The target is a putative toxin-antitoxin system toxin component of the PIN family, from Archangiaceae, possibly a single domain of it.

Target sequence: MPPSPPTPQAPLSLILDTNVVLDLLLFNDPLARGLSEALSVDKLIAWADRDTLTELERVLTFRDFPREGVNRHALLERYRGLVRLAPEATAPVAGVPRCRDRSDQKFLELAARTGAHWLVSKDRQVLSLADRRGLPFEILSLRQASARLAGFSG

Starting binder sequence: SDEEERRRVRRNKRKAFESFKDVMKDRGVLPEDIDEDEAADLFEEFLRRYERKAGPTDFIYDLSRAFLAFFFRMAHEQYFQ

Predicted starting complex, target first:
């Protein structure tokens, strides 16, 4: 049973972990194509904050990353153009589980803080939390998110 | 202390190994049901091969999971073709 998208007044909103962003922008993973298309025509809202953007920047400047033809500044600017900046955190949000990898906690907190519908992740530690009761958002793999978008026909 | 440092290194090496397995399974290089000891041997061999081509690997134990996944994907694509 495919989930319904939000109503026309409230577009679907999501958080992308850094490796999903890389699949979308750098690796051109076919599974990310529907997501990329939906973002570029404003059918989805993707939230970011300073901490998640900083992580992407740090990955793109990783010391042993010799990939020819990649303009790292342009990729960051492309991503900034695809996302909305969330308000800064003022306090932890109730109902957010702890991830074993502390560096991923910022994505869980951002999802809760923005009221996002989905957190899309490639990280097994994040994905292992998907079945927790009381989550204020769904946690999906890229494959799951892609499948749900394909069911929307649009 | 030296004991705290050794515990941190073991913890971070375990994190790197888990990331290696995830990435290589996603790429079809390792079967989903690979024996743990066999996977560990392949992980150590991968690191030795990287070191021969690109230099020391001890920095990976300070990387977050996002950086580790990126590192293993790029190292495989760049240095093991």
């Amino acid at each position: 049973m495919p989930p319904s998208p939000p109503t026309p007044q409230a577009p679907l909103s999501l958080i992308l972990d850094t490796n999903v962003v890389l699949d979308l922008l750098l690796f051109n993973d076919p599974l990310a194509r529907g997501l990329s298309e939906a973002l570029s025509v404003d059918k989805l809202i993707a939230w970011a904050d300073r901490d998640t953007l900083t992580e992407l920047e740090r990955v793109l400047t990783f010391r042993d990353f010799p990939r020819e033809g990649v303009n790292r500044h342009a990729l960051l600017e492309r991503y900034r153009g695809l996302v909305r900046l969330a308000p800064e955190a003022t306090a932890p949000v109730a109902g957010v589980p702890r991830c074993r990898d502390r560096s991923d906690q910022k994505f869980l907190e951002l999802a809760a803080r923005t009221g996002a519908h989905w957190l899309v992740s490639k990280d097994r530690q994040v994905l292992s939390l998907a079945d927790r009761r009381g989550l204020p958002f769904e946690i999906l793999s890229l494959r799951q998110a892609s499948a749900r978008l394909a069911g929307f026909s649009g | 202390s030296d004991e705290e440092e050794r515990r941190r290194v073991r913890r971070n090496k375990r994190k790197a190994f888990e990331s290696f397995k995830d990435v290589m399974k996603d790429r079809g290089v390792l079967p989903e049901d690979i024996d743990e000891d066999e996977a560990a041997d392949l992980f150590e061999e991968f690191l030795r091969r990287y070191e021969r081509k690109a230099g020391p690997t001890d920095f990976i134990y300070d990387l977050s999971r996002a950086f580790l996944a990126f590192f293993f994907r790029m190292a495989h694509e760049q240095y093991f073709q």

All structures and effects described here are a model's predictions, plausible but not verified by experiment.

The first variant carries A66R, and its predicted consequence for complex formation is no real difference. Ala66, in the binder's fourth helix, hydrogen-bonds through its backbone to target Asn19. Arginine instead forms salt bridges with target Glu55 and Asp104, but also approaches the positive Lys106, which may offset the attraction. The starting design remains the baseline.

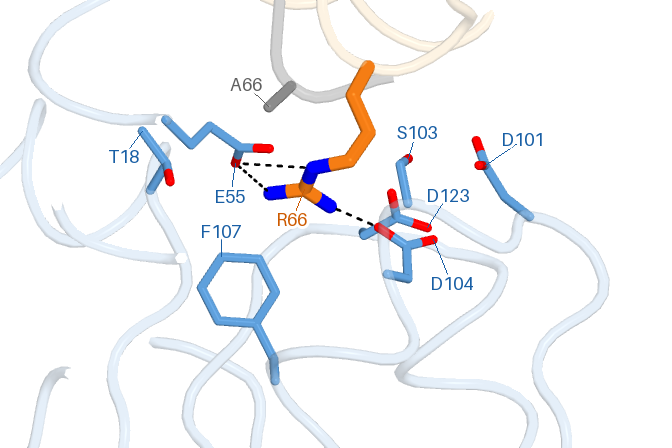
A66R near target Glu55, Asp104 and Phe107, with the old side chain in gray, the new one in orange and target residues in blue. Each close-up shows one of several predicted models, with close polar atoms joined by dashes; the description keeps to bonds found in a majority of the models.

Judged against the baseline, the K15E and F70L variant has a looser predicted hold on the target. Binder Lys15 only grazes target Asp101, whereas Phe70 lies against a hydrophobic patch of target Leu22, Leu26, Phe27, Val59 and Phe65. The variant cannot be placed reliably, so either the charge reversal or the lost ring could be responsible.

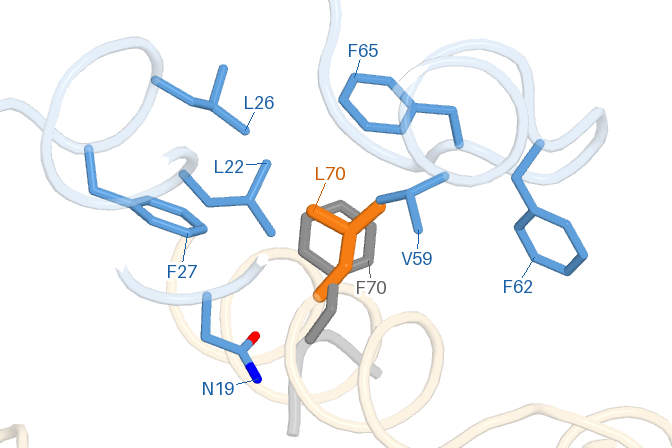
F70L among target Leu22, Leu26, Phe27, Val59 and Phe65.

If F67E and F70L are made together, the binder is expected to bind about equally well. In the fourth helix, Glu67 keeps the phenylalanine's contacts with target Arg58 and Val59 but loses Phe62. The smaller Leu70 no longer reaches target Leu26 or Phe65, and binder Phe71 now meets the latter. The baseline stands.

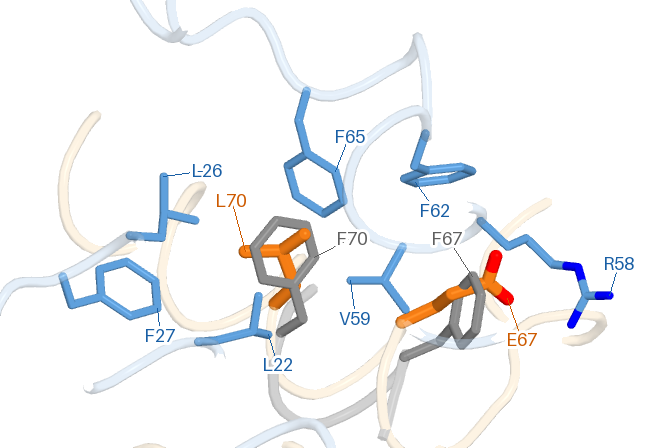
F67E and F70L beside target Phe27, Arg58, Val59 and Phe62.

For D22E, the predicted consequence is a loss. Asp22, in the binder's first helix, rests against target Arg124 and forms a salt bridge with it. Glutamate preserves the charge, yet yields no trustworthy model of the complex. One extra methylene may be enough to misalign the pair.

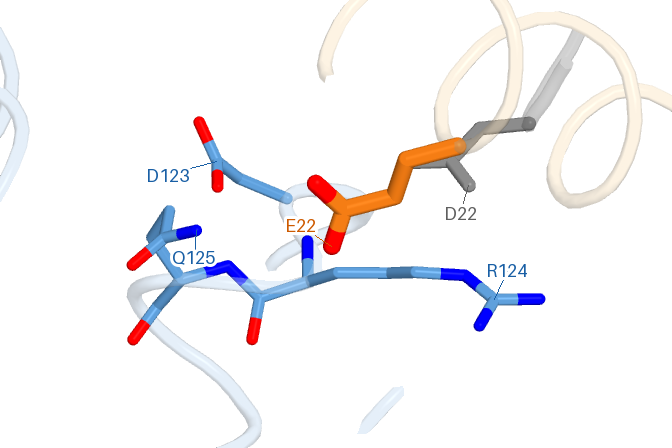
D22E, laid onto the earlier design's pose, near target Asp123, Arg124 and Gln125.

The modelled hold of the R65K variant is neither firmer nor looser than the baseline's. Arg65, in the binder's fourth helix, forms salt bridges with target Asp101 and Asp123. Lysine keeps them while losing contact with Gln125, suggesting that this acidic site responds mainly to charge. Arginine stays in the baseline.

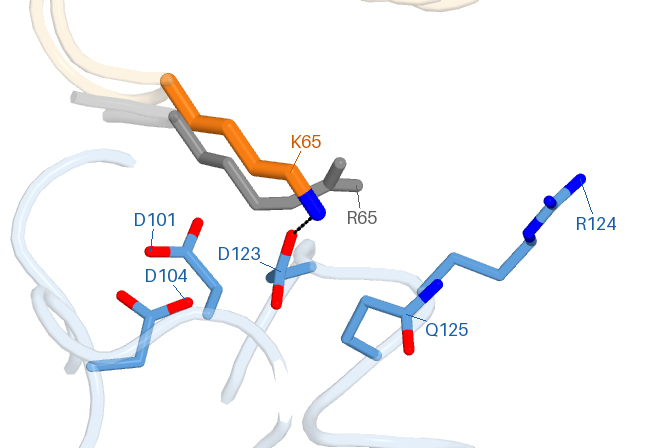
R65K facing target Asp101, Asp104 and Asp123.

With F67E alone, the binder is predicted to bind better. Glutamate touches target Arg58, Val59 and Phe62, as phenylalanine does, and binder Phe71 gains contact with target Phe65. An acid may suit the neighborhood of Arg58, but no salt bridge appears, so the contacts explain little. Since the same mutation brings no gain alongside F70L, shrinking binder Phe70 probably carries a cost. F67E enters the baseline.

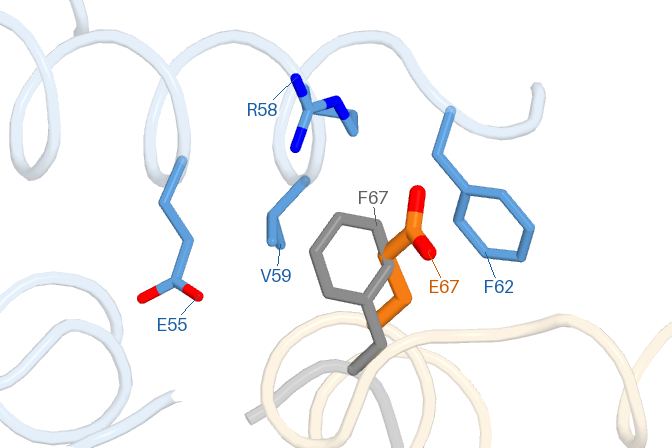
F67E next to target Arg58, Val59 and Phe62.

Combining L63I and F71D gives a large predicted loss, with no dependable binding pose. Binder Leu63, in a loop, leans on target Phe62, and Phe71 on target Phe65. Setting a carboxylate against an aromatic ring is a plausible cause, although isoleucine's branching could also disturb the loop.

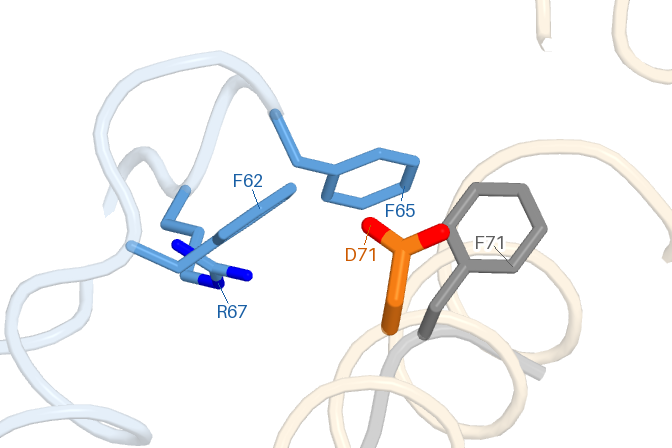
F71D near target Phe62, Phe65 and Arg67.

Against the baseline, the A69M and M74P variant's computed hold is far looser. Both positions lie in the binder's fourth helix, where Ala69 scarcely reaches target Asn19 and Met74 contacts target Phe27, Phe65 and Arg67. The model finds no convincing arrangement for the variant. Proline removes methionine's flexible hydrophobic chain and interrupts helical hydrogen bonding, making it the likelier culprit, but neither mutation is tested alone.

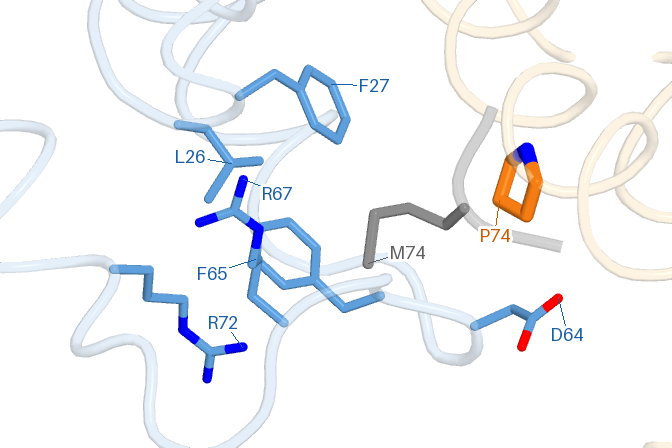
M74P near target Phe27, Phe65 and Arg67.

If R73V is made, the binder is expected to bind about as well as before. Arg73, in the fourth helix, pairs with target Asp23 and touches Phe27, but sits close to the like-charged Lys122. Valine keeps only the Phe27 contact, so the lost attraction and the relieved repulsion may cancel. The baseline keeps arginine.

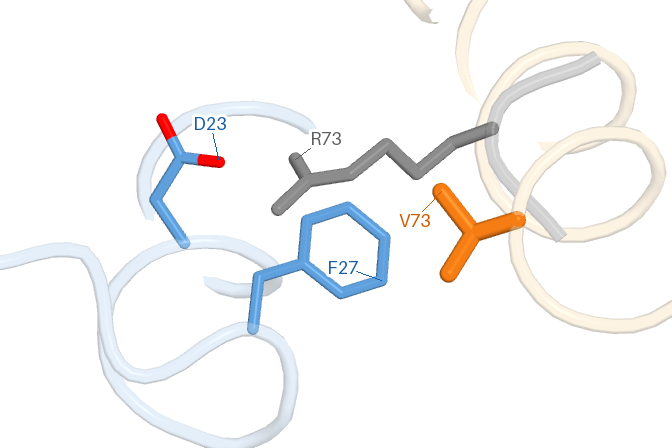
R73V beside target Asp23 and Phe27.

For A69Y, the predicted consequence is a large gain. Where the binder's alanine just brushes target Asn19, tyrosine lies against Asn19, Leu22, Phe27 and Lys122 and hydrogen-bonds to Asp23 and Lys122. Its ring appears to fill unused, partly hydrophobic space while its hydroxyl finds polar partners at the edge. Binder Tyr50 and Ala75 also come into contact with target Phe65. A69Y joins F67E in the baseline.

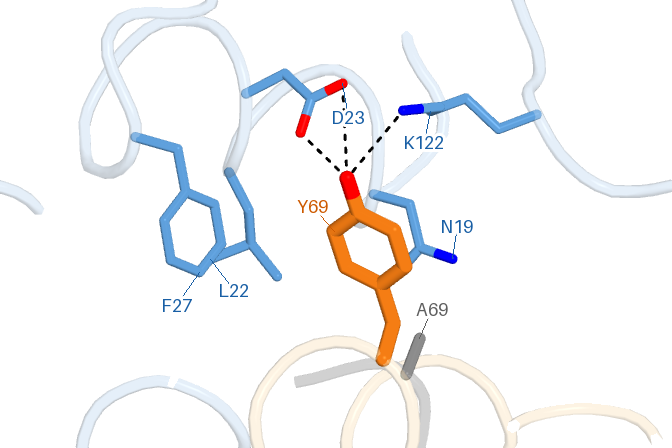
A69Y among target Asn19, Leu22, Asp23, Phe27 and Lys122.

Relative to this baseline, the E67M and A75Q variant has a much looser predicted hold and no credible pose. Binder Glu67 now contacts target Val59 and Phe62, while Ala75, further along the helix, meets target Phe65. Methionine removes a charge that may be useful, and glutamine may crowd a spot that accommodates a methyl group. The two effects cannot be separated.

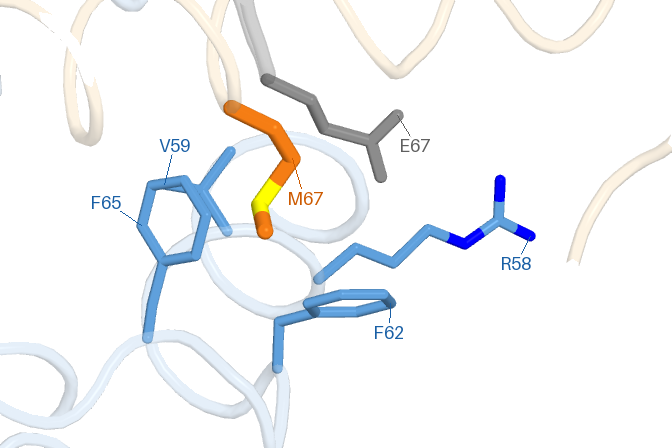
E67M near target Arg58, Val59 and Phe62.

With Y50F, the binder is predicted to bind equally well. Tyr50, in its second helix, hydrogen-bonds to target Arg63 and touches target Phe65. Phenylalanine gives up the bond and keeps the ring contact, so the hydroxyl seems to contribute little. The baseline is unchanged.

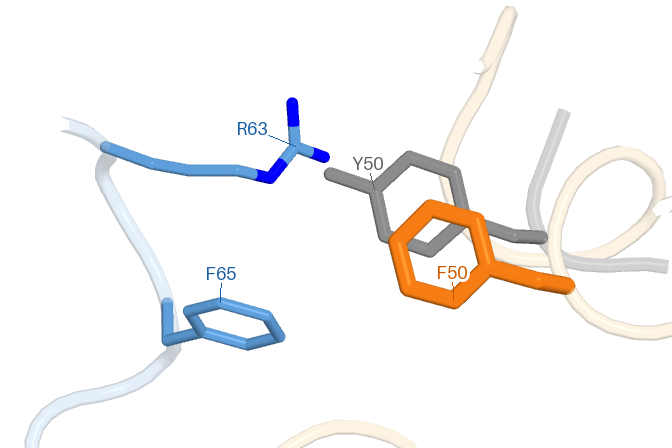
Y50F beside target Arg63 and Phe65.

Together, L63A and R65K bring a predicted gain in complex formation. The binder's Ala63 still touches target Phe62, and its Lys65 retains salt bridges with target Asp101, Asp104 and Asp123, though not arginine's link to Asp17. Binder Phe59 gains contact with target Phe62, while Tyr50 loses its contacts. The smaller loop residue may let the binder settle differently. R65K alone makes no difference in an earlier background, but L63A is never tested by itself, so the credit belongs to the pair. Both enter the baseline.

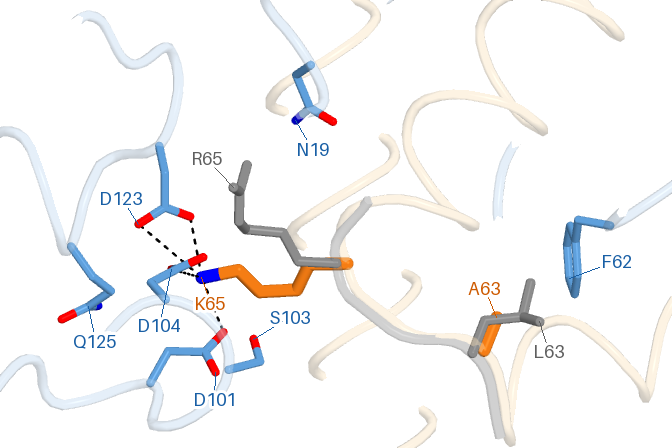
L63A and R65K with target Phe62, Asp101, Asp104 and Asp123.

Compared with the new baseline, the F70Y variant's modelled hold is neither firmer nor looser. The binder's ring stays against target Leu26, Val59, Phe62 and Phe65, losing Arg72 while the added hydroxyl bonds to the backbone of target Arg63. That bond may only repay the cost of taking the hydroxyl out of water. Phenylalanine is retained.

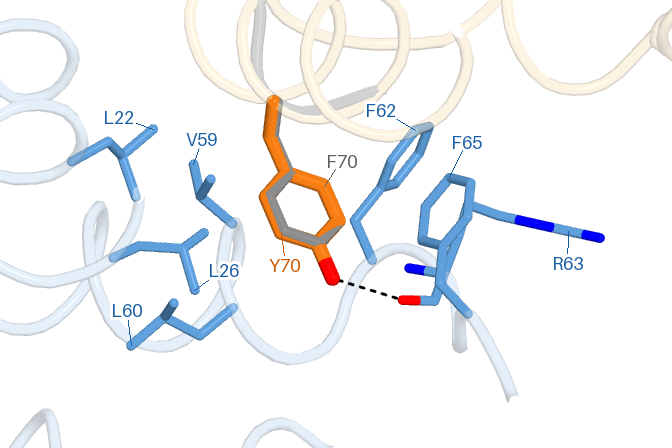
F70Y among target Leu26, Val59, Phe62, Arg63 and Phe65.

If E77K is made, the binder is expected to bind about equally well. Near the end of its fourth helix, Glu77 touches target Phe27, whereas lysine turns to form a salt bridge with target Glu68. An ion pair at the rim probably adds little, because water competes for both charges. The mutation is not carried forward.

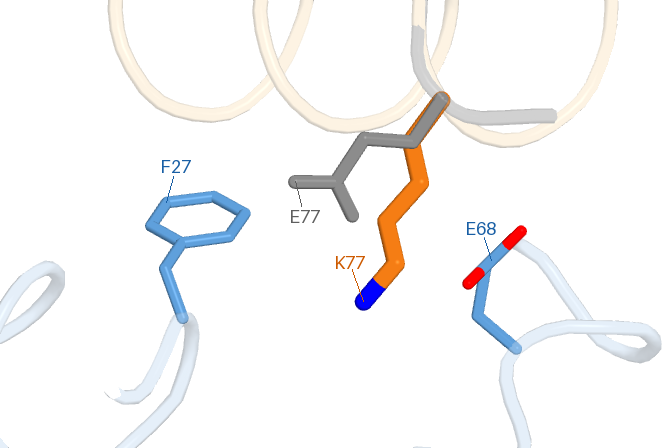
E77K with target Phe27 and Glu68.

For S19T, the predicted consequence is no appreciable difference. Neither serine nor threonine at this position in the binder's first helix makes lasting contact with the target, which fits the result. The baseline keeps serine.

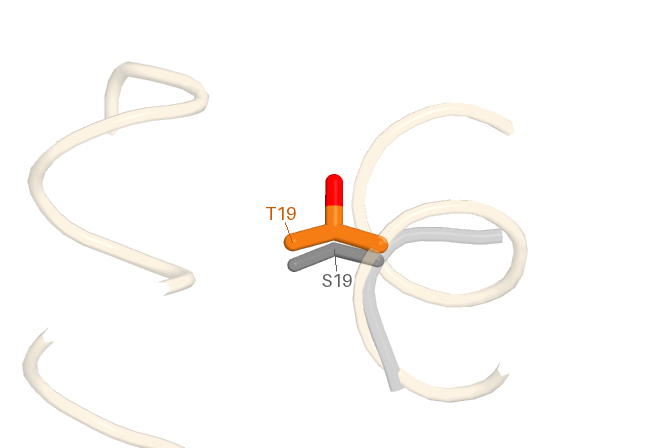
S19T, with no target residue close enough to be drawn.

The best design overall carries L63A, R65K, F67E and A69Y, and is predicted to bind far better than the starting design.

Final binder sequence: SDEEERRRVRRNKRKAFESFKDVMKDRGVLPEDIDEDEAADLFEEFLRRYERKAGPTDFIYDASKAELYFFFRMAHEQYFQ

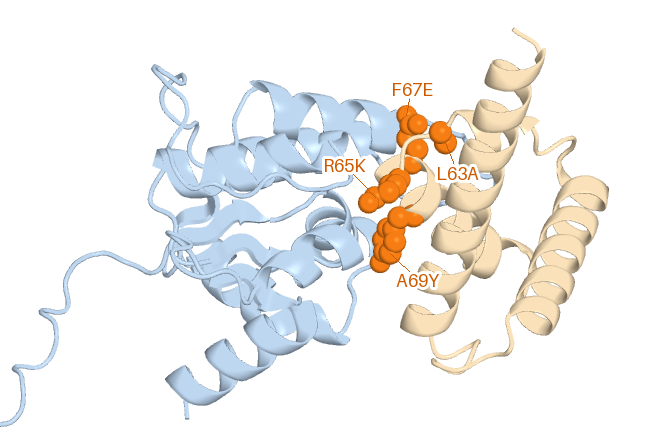
The whole final complex, with the target in pale blue, the binder in pale orange and side chains that differ from the start as orange spheres.

The predictions favor a binder whose fourth helix covers the target's hydrophobic patch and matches the charges around it. Binder position 69 is best served by tyrosine, with its ring against target Leu22 and Phe27 and its hydroxyl near Asp23 and Lys122. Position 70 appears to prefer an aromatic ring over target Leu26, Val59, Phe62 and Phe65, supported by binder Phe71, Met74 and Ala75 around that last residue. Position 65 suits a positive side chain facing the target's aspartates, with lysine there favored together with alanine at 63. Glutamate outperforms phenylalanine at 67, and aspartate is preferred at 22, opposite target Arg124.

The predictions argue against lengthening that aspartate. Proline at binder position 74, an acid at 71, added bulk at 75 and methionine at 67 also warrant caution, although each is seen only alongside another mutation. Extra salt bridges from positions 66 and 77 bring no predicted benefit, whereas the clearest gain comes from a side chain that both fills space and satisfies the polar groups beside it.